Side-chain replacements in an antibody against a phage minor capsid protein

The surface this antibody covers is a set of strands and adjoining loops on a bacteriophage minor capsid protein from Weissella bombi, possibly one domain of the full protein. It mixes nonpolar side chains with glutamines, glutamates and a lysine. No affinity measurements support this account: structures and outcomes alike are predictions.

Target sequence: MTDKPSIALFPIPGGRTTVQYFNGTKEMDFAWQLMVQEESPQDTAAIMWAIYGALTDENLVLDSTDDSFEFNYMTPNQPELEGEKNNMTVWSLSGTANLTI

Starting antibody Fv: VH: QVQLVQSGGGVVQPRRSLRLSCAASGFTFSSYYMHWVRQAPGKGLEWVAVIWKNGNNKYYADSVKGRFTVSRDNSKNTLYLQMNSLRAEDTSVYYCARRDWDFDDDGVLYFYLDTWGQGTLVTVSS VL: QPVLTQPPSASGSPGQRVTISCSGSSSNSGGSYVNWYQQLPGTAPKLLIYSNNQRPSGVPDRFSGSKSGTSASLAISGLQSEDEAVYYCAANEGGTNVVWVFGGGTKLTVL

The two are predicted to dock like this:
């Protein structure tokens, strides 16, 4: 049995074009949900709140590795406790990323 | 034990409205995502909607988007489906279902609908 | 929408082994978990198999599931008359954890 923490990222419905420009570029919302698991409830919560803090940082920048988009801003929701199973604790966080494509 | 008891179905004319209820017991309702799934007579299962634990996140199948609204009242342990502008093709048995999650051997999250209500028939006269 | 394809029917004699296939689009391959639901005549669906091959408490061990690549399979050994039902495979759409896709269902007849 391994005690490694795991972080899972899921797309969710709700992505949409928010602005369309004449030159064909557009701003889009990409909706996502992130889940963090760890055996210690305290560690799981600490990891999740650290992620939330990073995502709410006004200086947040996310670079595209393949230049397919430009990151504009992040709108995270508040973290939520999902529960405890098999001695693991799970927290979740959802939000949207606004991108120029 | 864990139980979902449904009510609110019936026969309605097209373009009318109907509200379905799904009462939960035997578990902490506010800790679970809830789904609606429907089944037209003689047909298979079709996913309809999901609502997250706190009721603020909701997603719908394209076939019902703009006409149906899922909601929940966690103080009453009850899930709702408000169905507006009903059409003949909405005729179905509607099921509520609880989503649960667990981990596989590699620590990867997976999801499933572990508990279903008994179903409520909605007939839209044609 | 992504499609999970099941044969519309299957049959077997009591005591035999029957398998029911479920094949998906490439969006469901490799990382998607497949669940199986049993729907007895006139009843609600019941969770039969989750996470490709896990049985909930109360499901007999003659029901088993497997997944290889984009195909999943439900096997029923020691077939009994009460196994006559419609069996649905299901997976999350497009890597989400919130949208479900169901196969068309396989009606199992016990001869």
């Amino acid at each position: 049995m391994t005690d490694k923490p795991s972080i899972a990222l899921f797309p969710i419905p709700g992505g949409r074009t928010t602005v369309q420009y004449f030159n064909g570029t557009k701003e889009m919302d990409f909706a996502w949900q992130l889940m963090v698991q760890e055996e210690s409830p305290q560690d799981t919560a600490a990891i999740m709140w650290a992620i939330y803090g990073a995502l709410t940082d006004e200086n947040l920048v996310l670079d595209s590795t393949d230049d397919s988009f430009e990151f504009n801003y992040m709108t995270p929701n508040q973290p939520e406790l999902e529960g405890e199973k098999n001695n693991m604790t799970v927290w979740s966080l959802s939000g949207t990323a606004n991108l120029t494509i | 034990q864990v139980q979902l008891v449904q009510s609110g179905g019936g026969v309605v004319q097209p373009r009318r409205s109907l509200r379905l209820s799904c009462a939960a017991s035997g578990f902490t309702f506010s800790s679970y995502y809830m789904h609606w799934v429907r089944q037209a007579p003689g047909k298979g299962l079709e996913w309809v909607a999901v609502i997250w634990k706190n009721g603020n996140n909701k997603y719908y199948a394209d076939s019902v988007k703009g006409r149906f609204t899922v909601s929940r009242d966690n103080s009453k342990n009850t899930l709702y489906l408000q169905m507006n502008s009903l059409r003949a093709e909405d005729t179905s048995v509607y099921y509520c279902a609880r989503r649960d999650w667990d981990f596989d051997d590699d620590g990867v999250l997976y999801f499933y609908l572990d508990t279903w209500g008994q179903g409520t028939l909605v007939t839209v006269s044609s | 929408q992504p499609v999970l394809t099941q044969p519309p029917s299957a049959s077997g004699s009591p005591g035999q082994r029957v398998t029911i296939s479920c094949s998906g689009s490439s969006s469901n391959s490799g990382g998607s978990y497949v669940n199986w639901y049993q729907q007895l005549p006139g009843t609600a669906p019941k969770l039969l198999i989750y996470s490709n091959n896990q049985r909930p408490s109360g499901v007999p061990d003659r029901f088993s599931g497997s997944k290889s690549g984009t195909s999943a399979s439900l096997a029923i050994s020691g077939l009994q008359s009460e196994d006559e039902a419609v069996y649905y495979c299901a997976a999350n759409e497009g890597g989400t954890n919130v949208v479900w896709v169901f196969g068309g269902g396989t009606k199992l007849t016990v001869l």

Antibody residues are marked HC (heavy chain) or LC (light chain) and numbered sequentially along each chain; unmarked residues belong to the target. Each mutant is made from and compared with the reference, the best design so far, initially the starting Fv.

The first mutant combines HC K53Q, W101F and Y112W with LC N92T, and predicted affinity falls sharply. In the reference, HC Lys53 forms a salt bridge with Glu82, while HC Trp101 lies against Glu82, Gly83, Lys85 and Val90. Losing the charge and shrinking the ring may both matter, but the mutant cannot be placed reliably on the target.

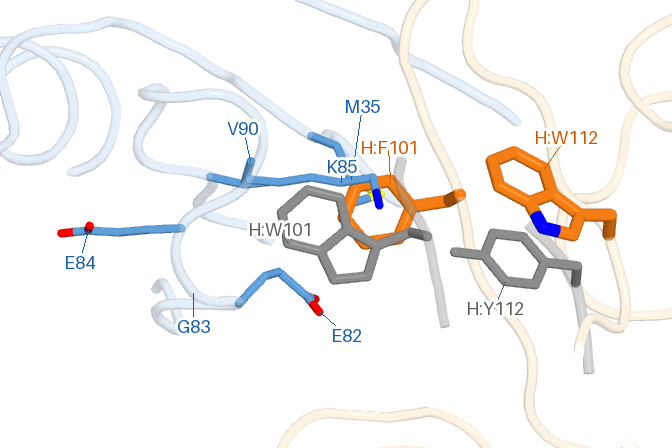
HC W101F and Y112W near Met35, Lys85 and Val90, with old side chains gray, new ones orange and target residues blue. Only one of the repeated predictions is pictured each time, with dashes for its possible hydrogen bonds; the discussion ignores those that don't recur across predictions.

HC W101Y with F103Y is predicted to be very harmful. HC Phe103 normally rests on Gln37, Met88 and Val90, a largely nonpolar patch where an added hydroxyl might be costly. No dependable model of the complex is available to check this.

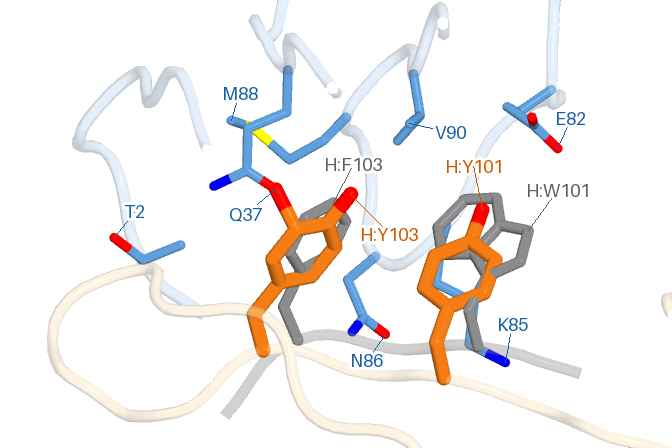
HC F103Y and W101Y near Gln37, Lys85, Met88 and Val90.

With HC F103L and LC T96V, the predicted effect is negative. The antibody sits differently: HC Leu103 only grazes Met35, Gln37 and Val90, and LC Val96 loses the threonine's contact with Pro11. Leucine may be too small to substitute for the ring here.

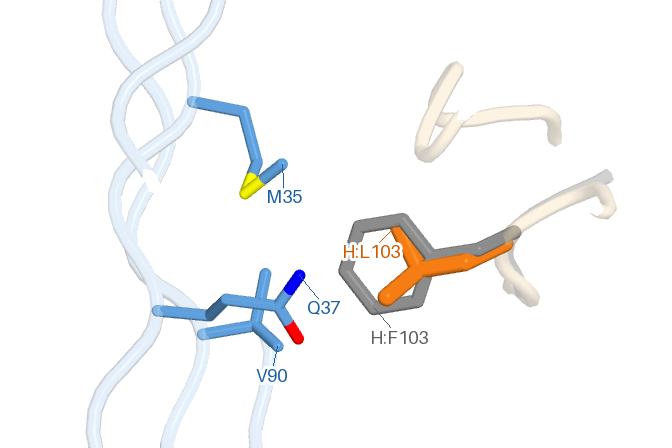
HC F103L near Met35, Gln37 and Val90, with the old binder overlaid on the new pose.

A mutant carrying HC W101G and F111V with LC T96L and N97L is expected to be a much weaker binder. It gives up two aromatic rings, including HC Phe111 against Phe10 and Met35, and the amide through which LC Asn97 hydrogen-bonds to Gln33. Its binding geometry is uncertain.

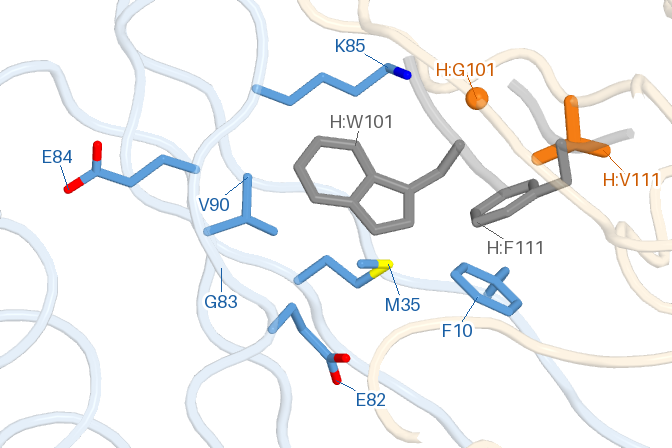
HC W101G and F111V near Phe10, Met35, Lys85 and Val90.

Together, HC Y33I, N54T, Y59A and W101Y are predicted to be harmless, with no real gain. The antibody shifts, and hydrogen bonds from HC 33 to Gln33 and HC 54 to Glu80 disappear. HC Tyr101 keeps the backbone bond to Lys85, and HC Ala59 still touches Pro13. New bonds from HC Trp52 to Gln33 and HC Asn57 to the Pro13 backbone may compensate. The reference is retained.

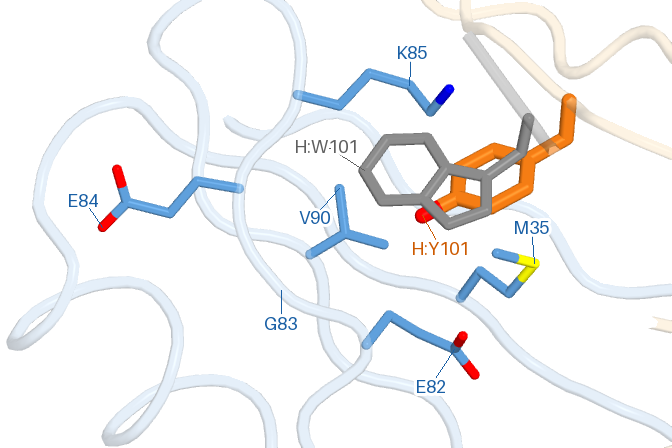
HC W101Y near Met35, Glu82, Lys85 and Val90.

Predicted affinity falls steeply for HC Y33W and R99Q with LC Q54K and V98L. The replacements remove the HC Tyr33 hydroxyl, a partner for Gln33, and enlarge LC Val98 against Ile12 and Pro13. Crowding is conceivable, but no trustworthy complex emerges.

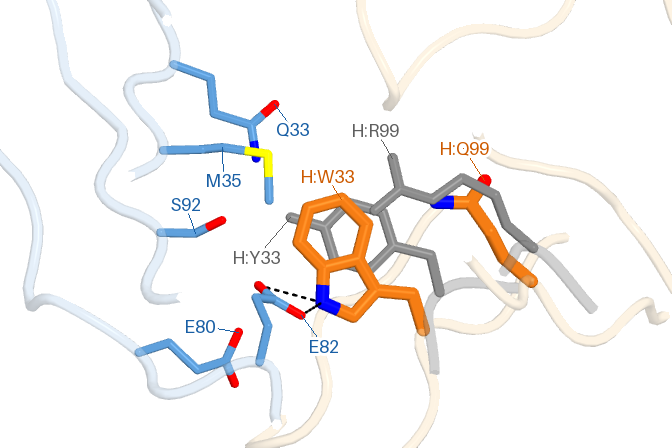
HC Y33W and R99Q near Gln33, Met35 and Glu82.

HC N54Y with LC T96S, N97D and V99E has a strongly negative predicted effect. Two carboxylates replace neutral side chains that lay against Phe10 and Pro13, and burying charge on such surfaces is generally costly. The placement is too uncertain to confirm that explanation.

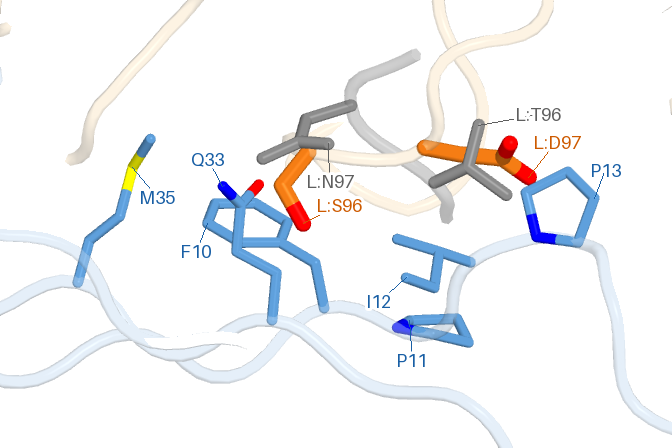
LC N97D and T96S near Phe10, Pro11 and Gln33, with the mutant overlaid on the earlier pose.

The pair HC Y33K and W101E is predicted to be severely harmful and yields no convincing arrangement. Although glutamate could in principle pair with Lys85, it replaces a broad ring that covered Val90 and would lie near the like charge of Glu82.

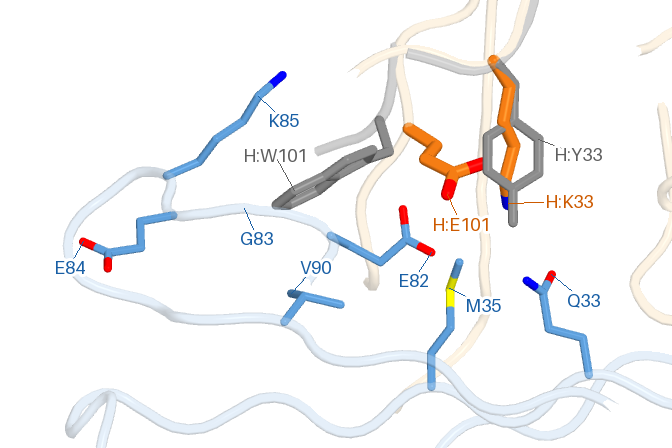
HC W101E and Y33K near Gln33, Glu82 and Lys85, with the mutant superposed on the earlier pose.

With HC K53Y and G107F plus LC G95M and T96V, a far weaker binder is expected. HC Gly107 bonds to Gln37 through its backbone, an approach that a bulky ring could obstruct, and the Glu82 salt bridge is also forfeited. The mutant's own contacts remain unresolved.

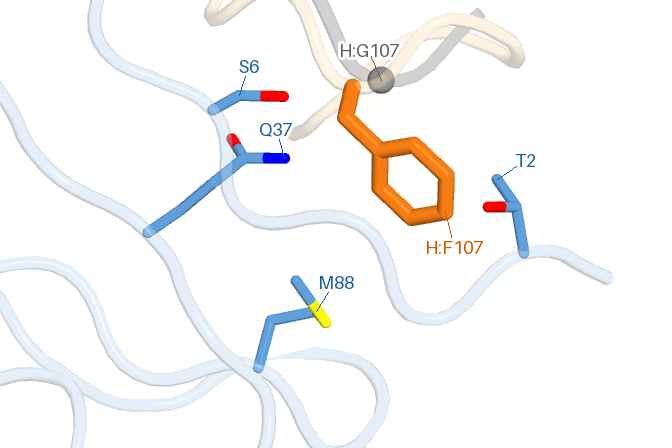
HC G107F near Ser6, Gln37 and Met88, with the mutant laid onto the earlier pose.

Predicted affinity falls with HC Y33W, W101Y and D105E plus LC N97P. HC Tyr101 holds Lys85, and HC Glu105, like the aspartate, makes no lasting contact. However, HC Trp33 and LC Pro97 both lose hydrogen bonds to Gln33, and bonds to Glu80 and Leu81 also vanish. These polar losses probably outweigh new packing on Ser6, Ala8 and Pro11.

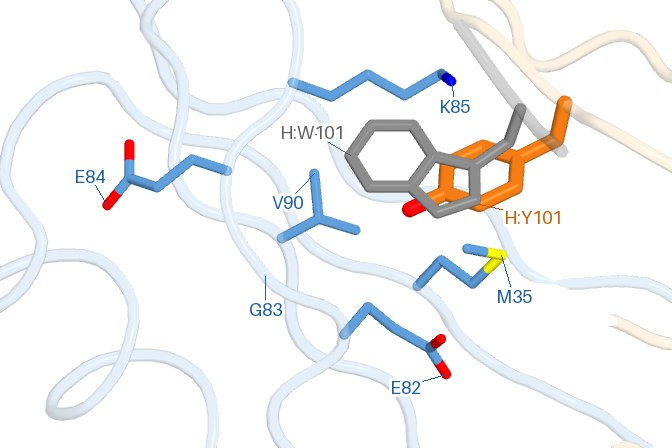
HC W101Y beside Met35, Gly83, Lys85 and Val90.

For HC W101Y with L109Y, predicted affinity rises. HC Leu109 rested only on Met35, whereas tyrosine spans Ala8, Phe10, Met35, Gln37 and Val90. It also hydrogen-bonds to Gln37, which loses its bond to HC Gly107. HC Tyr101 covers less than tryptophan did but holds Lys85. A ring with a polar tip seems well matched to the mixed surface under HC 109, although neither replacement is tested alone. This mutant becomes the reference.

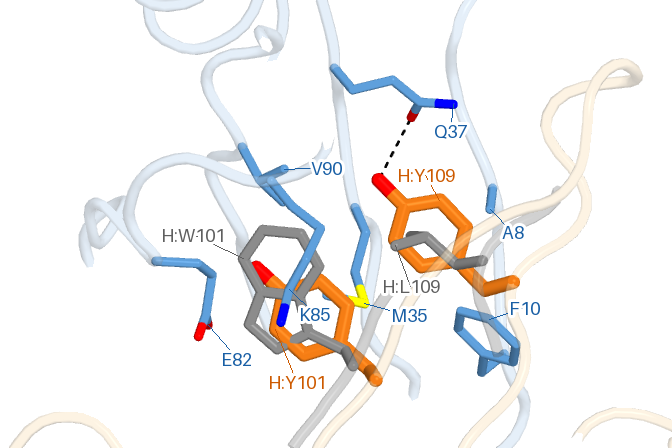
HC L109Y and W101Y near Ala8, Phe10, Met35, Gln37 and Lys85.

The set HC S30Y, Y33D, K53Q and F103Y is predicted to be helpful. The antibody shifts, and HC Tyr103 leaves the Met88 patch for Thr2, Lys4 and Ser6, bonding to the Lys4 backbone. HC Gln53 trades the salt bridge for packing and a backbone bond with Glu82, while HC Ser31 gains a bond to the Glu84 backbone. HC Tyr30 and Asp33 make little or no contact. Since HC F103Y appeared earlier in an unfavorable pair, its value probably depends on the surrounding replacements. All four are carried into the new reference.

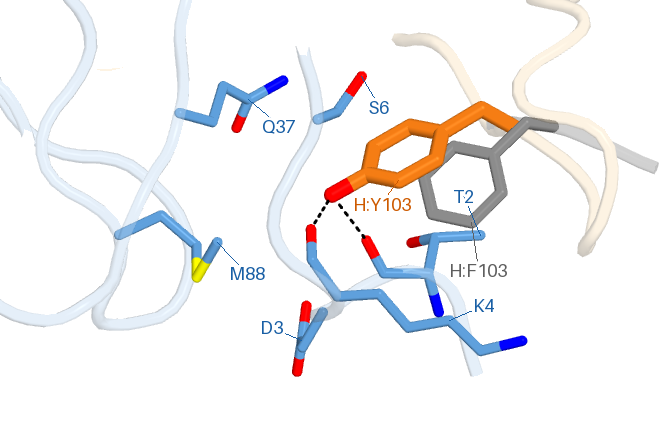
HC F103Y near Thr2, Lys4, Ser6 and Met88, with the old binder overlaid on the new pose.

HC S31Y, N56S, Y59R and Y109F together have a large negative predicted effect, with no reliable fit to the target. Phenylalanine lacks the hydroxyl with which HC Tyr109 can bond to Ser6 and Gln37. That loss cannot be separated from changes facing Glu84, Glu80 and Pro13.

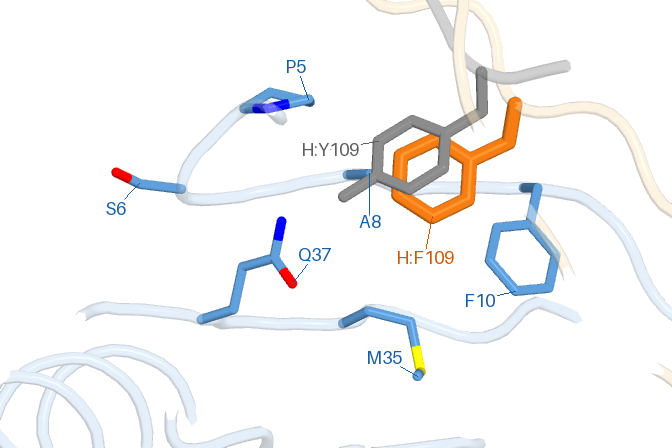
HC Y109F near Ser6, Ala8, Phe10, Met35 and Gln37.

The mutant with HC Y30F, W52P, N57L and Y109E is expected to bind much more weakly. Glutamate brings charge to the site over Ala8, Phe10 and Met35, leucine cannot reproduce the HC Asn57 bond to Glu80, and proline may distort its loop. Without a credible structure, these remain possibilities.

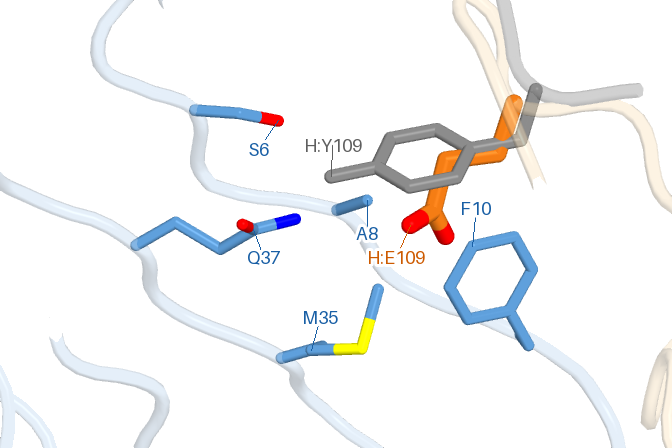
HC Y109E near Ala8, Phe10 and Met35, with the mutant overlaid on the earlier pose.

HC Y30N, W52T, D100Q and Y103N leave predicted affinity about unchanged. HC Asn103 hydrogen-bonds to Thr2, Lys4 and Ser6, suggesting that this site does not require a ring. HC Gln100 replaces the Lys85 salt bridge with a hydrogen bond, HC Thr52 only brushes Glu82, and HC Tyr109 loses its Gln37 bond. Gains and losses appear to balance, and the reference stays.

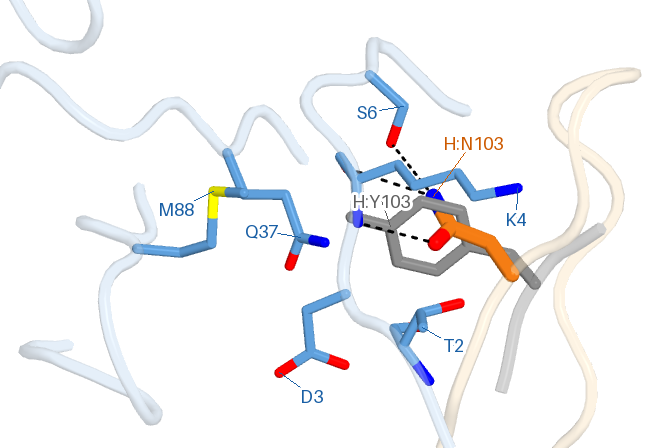
HC Y103N near Thr2, Asp3, Lys4 and Ser6.

Combining HC Y30G, Y32F, N54L and Y59I is predicted to be highly harmful. HC Asn54 now hydrogen-bonds with Glu80, Leu81 and Glu82, and leucine has no polar side-chain atoms to offer. This is a plausible cause, though the mutant's position is undetermined.

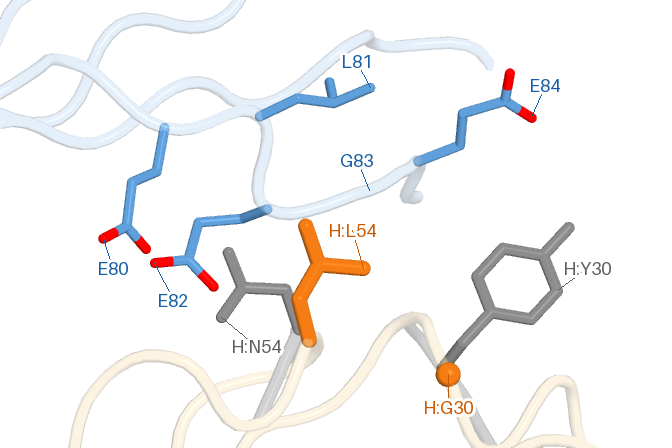
HC N54L and Y30G near Glu80, Leu81 and Glu82, with the mutant laid onto the earlier pose.

For HC Y30S, Q53K and Y103F with LC N97Q, predicted affinity falls greatly. The three HC replacements restore starting residues, and the antibody shifts again. HC Phe103 returns to Met88 and Val90, HC Lys53 forms no salt bridge, and HC Ser31 loses Glu84 and Lys85. LC Gln97 preserves the Phe10 and Gln33 contacts, so the HC reversions are the likelier cause.

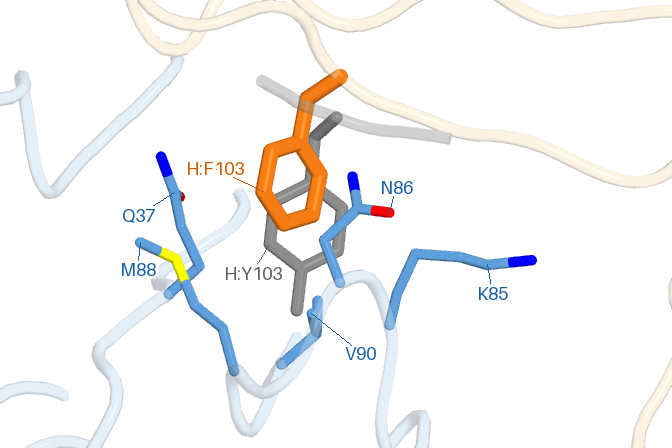
HC Y103F near Gln37, Met88 and Val90, with the old binder superposed on the new pose.

The best design overall carries HC S30Y, Y33D, K53Q, W101Y, F103Y and L109Y, with the LC unchanged. It is expected to be a far stronger binder than the starting Fv, although its modelled interface is only moderately certain.

Final Fv: VH: QVQLVQSGGGVVQPRRSLRLSCAASGFTFYSYDMHWVRQAPGKGLEWVAVIWQNGNNKYYADSVKGRFTVSRDNSKNTLYLQMNSLRAEDTSVYYCARRDYDYDDDGVYYFYLDTWGQGTLVTVSS VL: QPVLTQPPSASGSPGQRVTISCSGSSSNSGGSYVNWYQQLPGTAPKLLIYSNNQRPSGVPDRFSGSKSGTSASLAISGLQSEDEAVYYCAANEGGTNVVWVFGGGTKLTVL

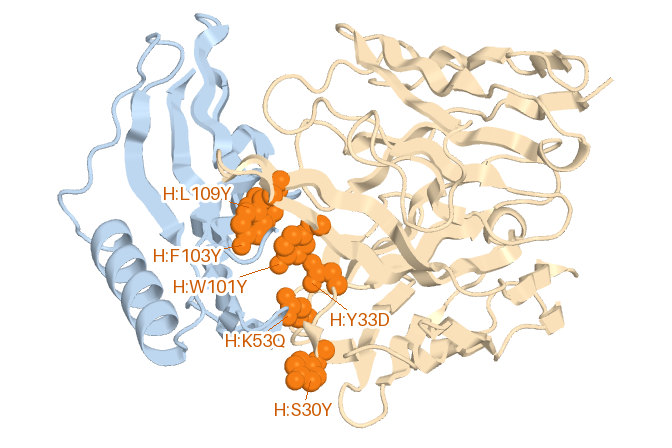
The final complex, with the target pale blue, the binder pale orange and side chains that differ from the start as orange spheres.

The predictions favor tyrosine at HC 109, covering Ala8, Phe10 and Met35 while bonding to Ser6 and Gln37, beside another tyrosine at HC 101. HC 103 suits a hydrogen-bonding side chain, tyrosine or asparagine, when it faces the Lys4 backbone. The stretch from Glu80 to Glu84 is matched by neutral polar residues at HC 31, 53, 54, 56 and 57, while HC Asp100 and Asp105 pair with Lys85 and Lys4. HC Tyr59, HC Phe111 and LC 96 to 99 cover Phe10 through Pro13, with LC Asn97 bonding to Gln33.

The same predictions discourage burying charge on the nonpolar patches, stripping the ring from HC 101 or 109, and replacing the amides facing Glu80 with hydrophobic side chains. Because every mutant combines replacements, these preferences describe combinations more securely than single residues.